Nanobody substitutions against a Paenibacillus PqqD family protein

An asparagine, set in a loop between a strand and a helix, marked the binding site on the target, a PqqD family protein from Paenibacillus. The structures and binding effects described here were all computed, and none was measured.

Target sequence: MMYKLNARDFGWNKIDEDFVVFTMTDEKYHVFNETAKDLFEFIHVHEGCSIDDINNYFKQNYEIENQEQLSQDIKILLEQMQQIGMLYEIS

Starting nanobody: QVQLVESGGGSVQAGGSLRLSCAASGSTVSSYNMGWFRQAPGKEREGVAALARIPSKRYYADSVKGRFTVSLDNAKNTVYLQMNSLKPEDTALYYCAADRNPLVNALRPSVLEYWGQGTQVTVSA

Numbering ran sequentially along each chain rather than by an antibody scheme. Initially, the backbone of binder CDR3 residues 102–104 hydrogen-bonded to that asparagine, target Asn33, while binder Ile54 in CDR2 lay against a target helix. Each candidate was made from the running best, at first the starting nanobody.

1. The variant with Ile54Lys, Val104Tyr, Asn105Leu and Arg108His was predicted to be a far worse binder than the running best. It could not be placed reliably. Binder Ile54 had covered target Ile76 and Leu77, and binder Arg108 had paired with target Asp18. Lysine may have suited that nonpolar patch poorly, but no substitution could be blamed individually.

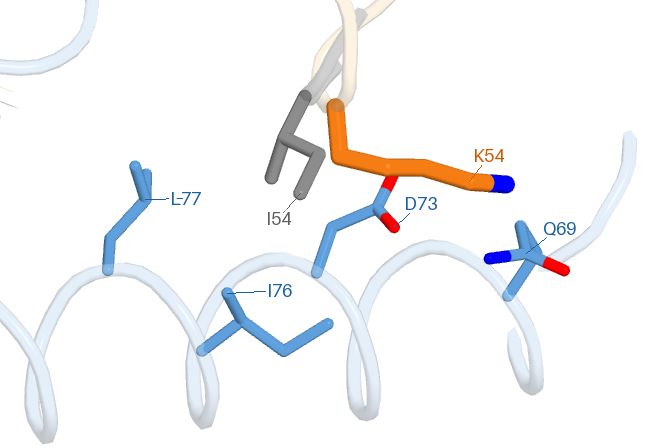
Ile54Lys is overlaid on the earlier design's pose near target Asp73, Ile76 and Leu77, with the old side chain gray, the new one orange and target residues blue. Only one of the repeated predictions is pictured each time, with dashes for its possible hydrogen bonds; only those that persist from model to model count as bonds in the text.

2. The binder bearing Pro55Leu was predicted to engage the target far more tightly than the running best, and replaced it. In CDR2, proline had rested on target Thr35. Leucine reached target Tyr62, Leu70 and Asp73, and its backbone hydrogen-bonded to Asp73. The gain plausibly came from burying more nonpolar surface and supplying the backbone NH that proline lacks.

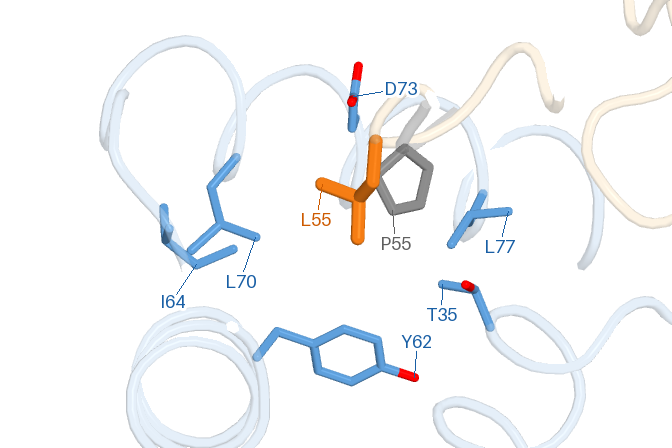
Pro55Leu is shown with target Thr35, Tyr62, Leu70 and Asp73.

3. For Val111Ala, the affinity prediction showed no real departure from the running best, which was retained. Alanine gave up this CDR3 position's contact with target Val31, suggesting that the contact contributed little.

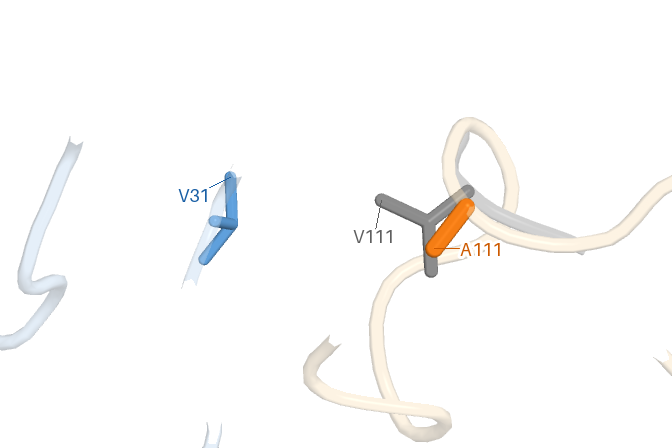
Val111Ala is shown with target Val31.

4. Leu55Ile against the running best gave a large predicted binding advantage to the running best. Isoleucine kept leucine's contacts, including the backbone hydrogen bond, and added target Phe58, so the contacts did not explain the loss. Branching next to the backbone may have fitted this loop poorly.

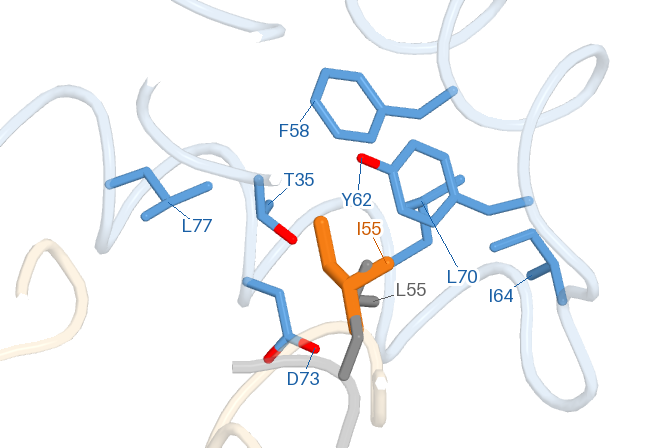
Leu55Ile is shown with target Phe58, Tyr62, Leu70 and Asp73.

5. From Leu55Phe, Asn105Ser, Arg108Leu and Val111Gly together, essentially no effect on affinity was expected, and the running best stayed. Phenylalanine extended leucine's reach to target Thr35, Phe58, Ile64 and Ile74. Binder Ser105 kept the backbone hydrogen bond to target Val31, while binder Leu108 traded the salt bridge with target Asp18 for contact with Val31. Gains and losses may have cancelled.

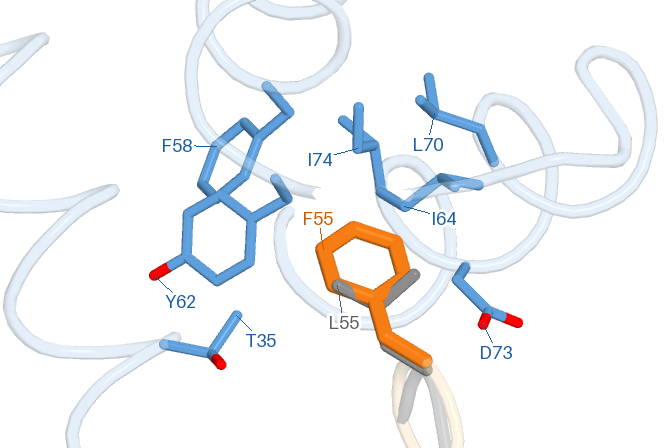
Leu55Phe is shown with target Thr35, Phe58, Tyr62, Ile64 and Ile74.

6. The candidate with Tyr59His, Pro102Trp, Leu103Lys and Val111Ile was modelled as a far worse binder than the running best. No dependable binding mode emerged. Binder Pro102 had met target Ile76 and Gln80, and binder Leu103 had sat among target Phe32, Ala36, Gln80 and Met81. Added bulk or charge could have disrupted this cluster.

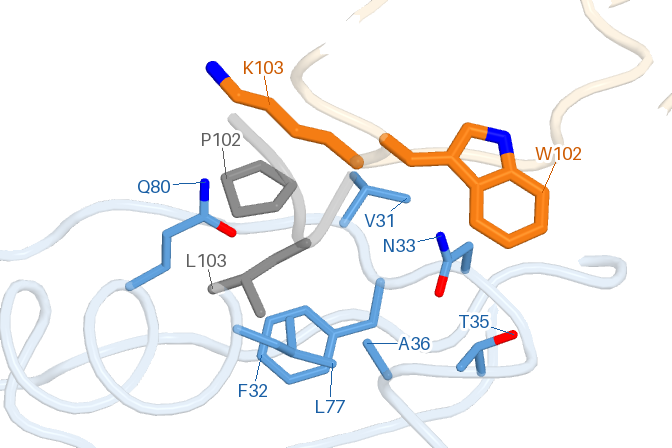
Pro102Trp and Leu103Lys are shown with target Phe32, Asn33, Ala36 and Gln80.

7. The binder bearing Leu103Lys alone was predicted to engage the target far less tightly than the running best. Lysine kept target Phe32 and the backbone bonding to target Asn33, but lost Ala36, Gln80 and Met81. The binder shifted, pulling its Ile54 off target Ile76 and Leu77. The largely nonpolar pocket probably could not accommodate a charge, which may also account for candidate 6.

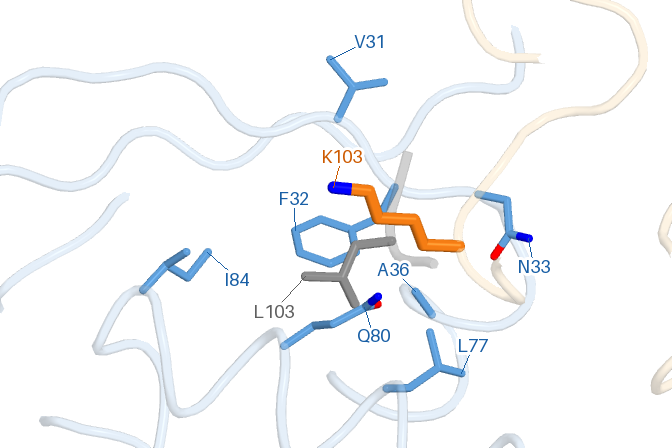
Leu103Lys is shown with target Phe32, Asn33, Ala36 and Gln80.

8. With Arg53Ile, Ile54Gly, Pro102Phe and Asn105Phe, computed affinity declined steeply from the running best. Binder Ile53 and Phe102 took over helix surface vacated at position 54, but binder Phe105 lost the backbone hydrogen bond to target Val31. The pose moved, and binder Leu55 no longer nestled against target Leu70 and Asp73. The new nonpolar contacts apparently did not compensate.

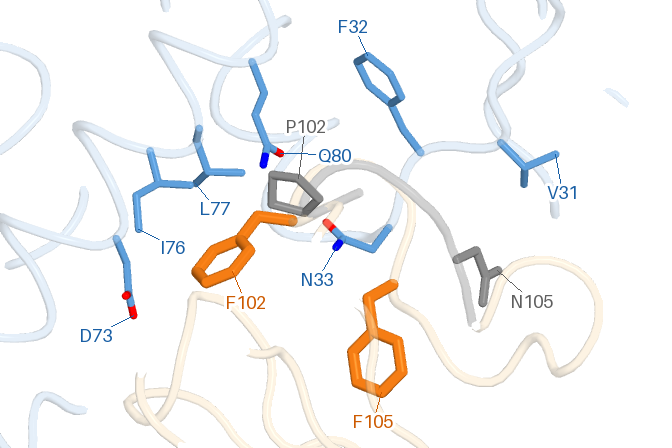
Pro102Phe and Asn105Phe are shown with target Val31, Asn33, Ile76 and Leu77.

9. Comparing Leu55Gly with the running best, predicted binding strongly favored the running best. The variant had no trustworthy placement. Glycine retained a backbone NH but offered no side chain to target Tyr62 and Leu70, suggesting that a hydrogen-bond donor alone was insufficient. It may also have loosened the loop.

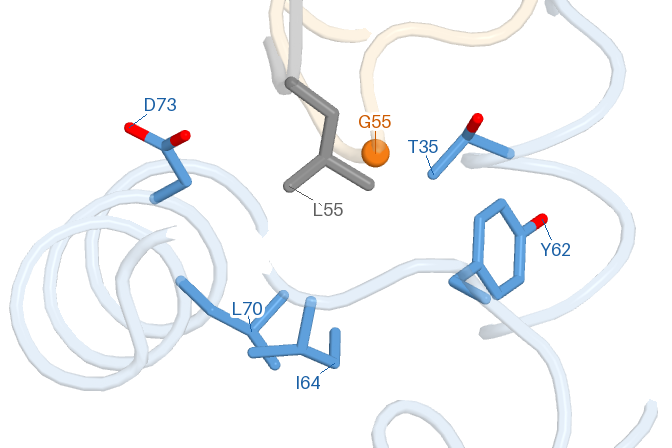
Leu55Gly is shown with target Tyr62, Leu70 and Asp73.

10. The predicted effect of Ile54Pro on affinity was highly detrimental. Of isoleucine's target partners Asp73, Ile76 and Leu77, proline kept only Leu77. Neighboring binder Leu55 lost its packing against target Asp73, although binder Arg53 gained a salt bridge there. The rigid ring probably reshaped CDR2 and covered the helix less well.

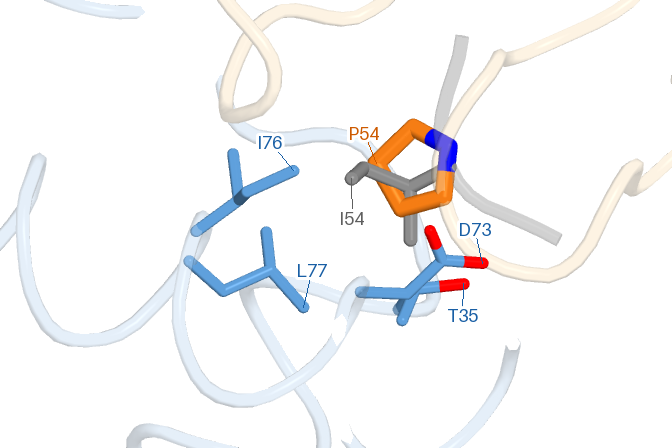
Ile54Pro is shown with target Asp73, Ile76 and Leu77.

11. The Asn105Lys variant was predicted to be a worse binder than the running best. Lysine preserved the contacts with target Val31 and added a salt bridge to target Asp18. However, binder Arg108 lost its packing against Asp18, and binder Val111 left Val31. The new charge may have competed with Arg108 for the same carboxylate.

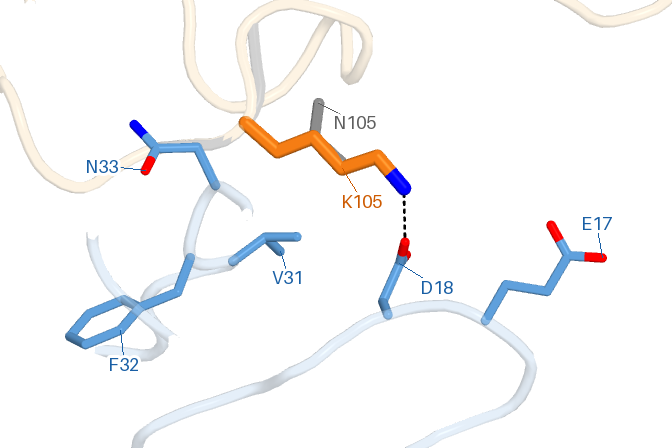
Asn105Lys is shown with target Asp18 and Val31.

12. The binder bearing Leu55Lys and Asn101Arg was expected to engage the target far less tightly than the running best. Its position remained unresolved. Lysine put a charge where leucine had met target Tyr62 and Leu70, a plausible cause. Binder Asn101 had only grazed target His30 and Gln80, but arginine's part could not be separated.

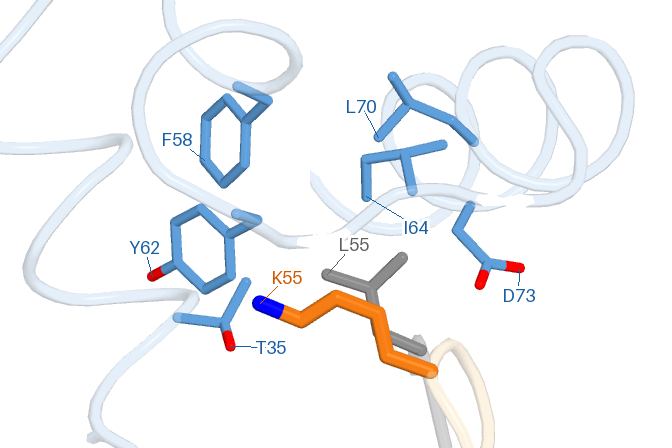
Leu55Lys is overlaid on the earlier design's pose near target Tyr62, Leu70 and Asp73.

13. With Arg53Lys, Ile54Ala, Leu55Asp and Val104Leu, predicted affinity fell far below the running best. No reliable complex was obtained. Alanine offered less surface to target Ile76 and Leu77, and aspartate brought a like charge toward target Asp73. Either could have contributed, though neither was isolated.

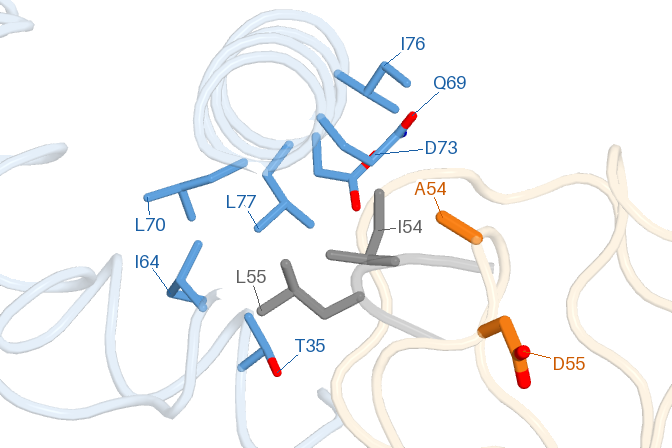
Leu55Asp and Ile54Ala are overlaid on the earlier design's pose near target Leu70, Asp73, Ile76 and Leu77.

14. Ile54Val with Arg108Lys, set against the running best, roughly tied in predicted binding and was not carried forward. Valine kept isoleucine's contacts with target Asp73, Ile76 and Leu77, and lysine kept the salt bridge to target Asp18. Both conservative changes seemed tolerated, although binder Lys57 lost its salt bridge with target Glu34.

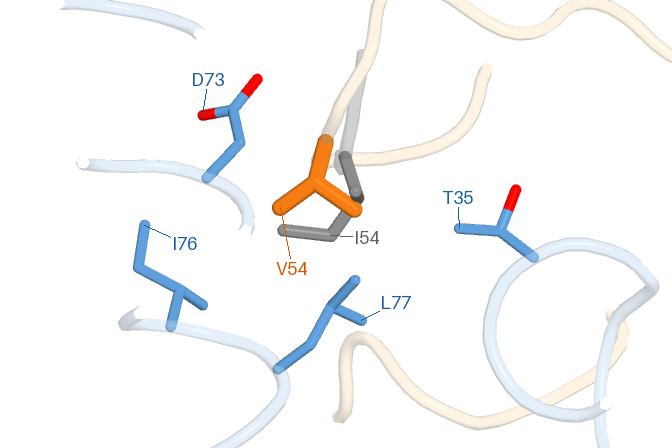
Ile54Val is shown with target Asp73, Ile76 and Leu77.

15. The computed effect of Ile54Val with Lys57Arg on affinity was beneficial, and this candidate became the running best. Valine again kept its helix contacts. Arginine, like lysine, paired with target Glu34 and lay against target Tyr62. Binder Leu55, Leu103 and Asn105 gained target Thr35, Leu77 and Asn33, respectively. Arginine's flat guanidinium group may have suited the neighboring acid and ring, but it was never tried alone.

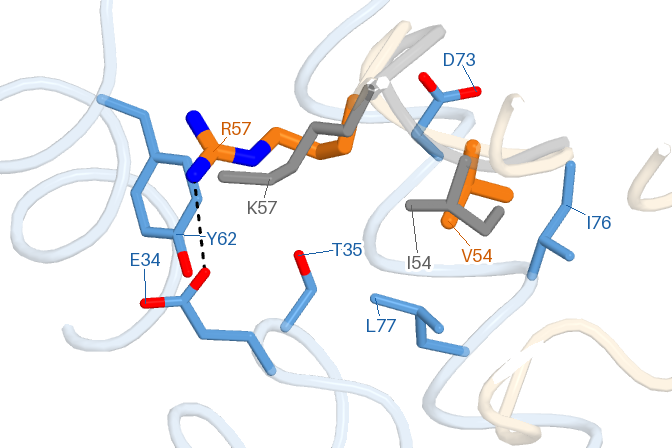
Ile54Val and Lys57Arg are shown with target Glu34, Tyr62, Ile76 and Leu77.

16. The variant with Ser30Gly, Tyr32Gln and Asn33Ala in CDR1 and Leu112Met in CDR3 was predicted to be a better binder than the running best, and succeeded it. None of these binder positions had held the target steadily, and afterward only Gln32 brushed target Ile76. Some contacts elsewhere disappeared, including binder Leu55 with target Leu70. The contacts left the gain unexplained.

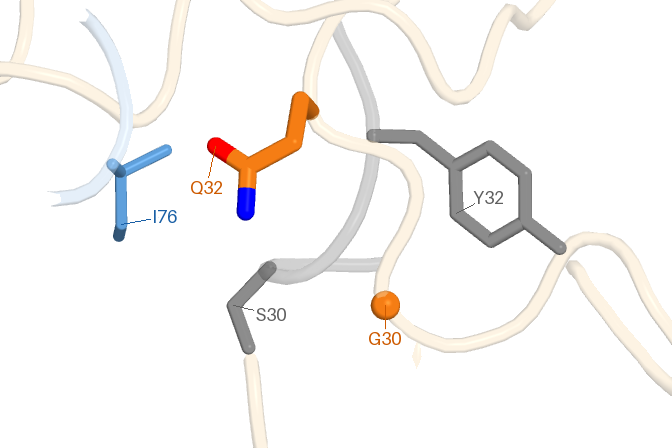
Tyr32Gln and Ser30Gly are shown with target Ile76.

17. The binder bearing Val29Ser, Leu55Gly, Met112Tyr and Glu113Ala was predicted to engage the target far less tightly than the running best. It found no convincing pose. Of the replaced residues, only Leu55 had made steady contacts, with target Thr35, Phe58, Tyr62 and Asp73. Given candidate 9, its removal was probably sufficient.

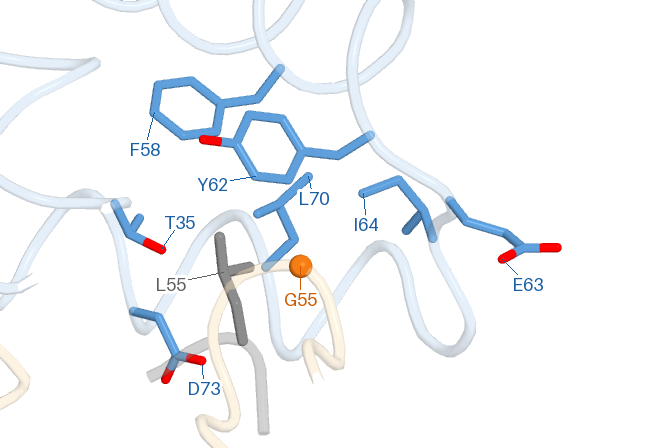
Leu55Gly is shown with target Thr35, Phe58, Tyr62 and Asp73.

18. For Ser31Leu with Gln32Tyr, computed affinity stayed near the running best, which was kept. Binder Leu31 made no lasting contact, like the serine before it. The restored tyrosine settled against target Ile76, which glutamine had only skimmed, without evident benefit.

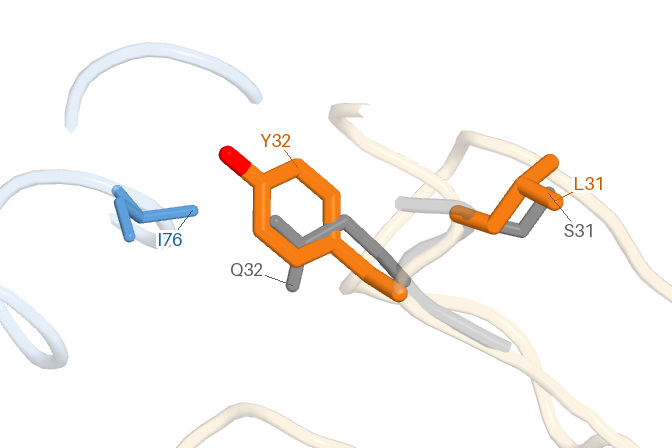
Gln32Tyr and Ser31Leu are shown with target Ile76.

Candidate 16 was the overall best, predicted to bind far better than the start. It carried Ser30Gly, Tyr32Gln, Asn33Ala, Ile54Val, Pro55Leu, Lys57Arg and Leu112Met.

Final sequence: QVQLVESGGGSVQAGGSLRLSCAASGSTVGSQAMGWFRQAPGKEREGVAALARVLSRRYYADSVKGRFTVSLDNAKNTVYLQMNSLKPEDTALYYCAADRNPLVNALRPSVMEYWGQGTQVTVSA

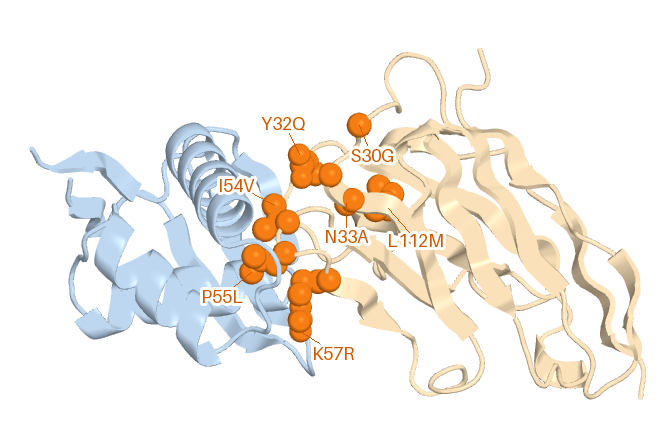
The final complex is shown with the target pale blue, the binder pale orange and side chains that differ from the start as orange spheres.

The predictions favored nonpolar anchors in both CDR2 and CDR3. Binder position 55 did best with leucine, facing target Phe58 and Tyr62 with its backbone bonded to target Asp73, while phenylalanine seemed tolerated alongside other changes. Position 54 suited valine or isoleucine against target Ile76 and Leu77. Position 103 suited leucine among target Phe32, Ala36, Leu77 and Met81, with the surrounding backbone bonded to target Val31 and Asn33.

Around these anchors, the favored designs kept Pro102 and Asn105, and had positive side chains at binder position 57, near target Tyr62, and position 108, near target Asp18. The predictions argued against proline at 54, proline, glycine or isoleucine at 55, lysine at 103 or 105 and, less conclusively, charges at 54 or 55.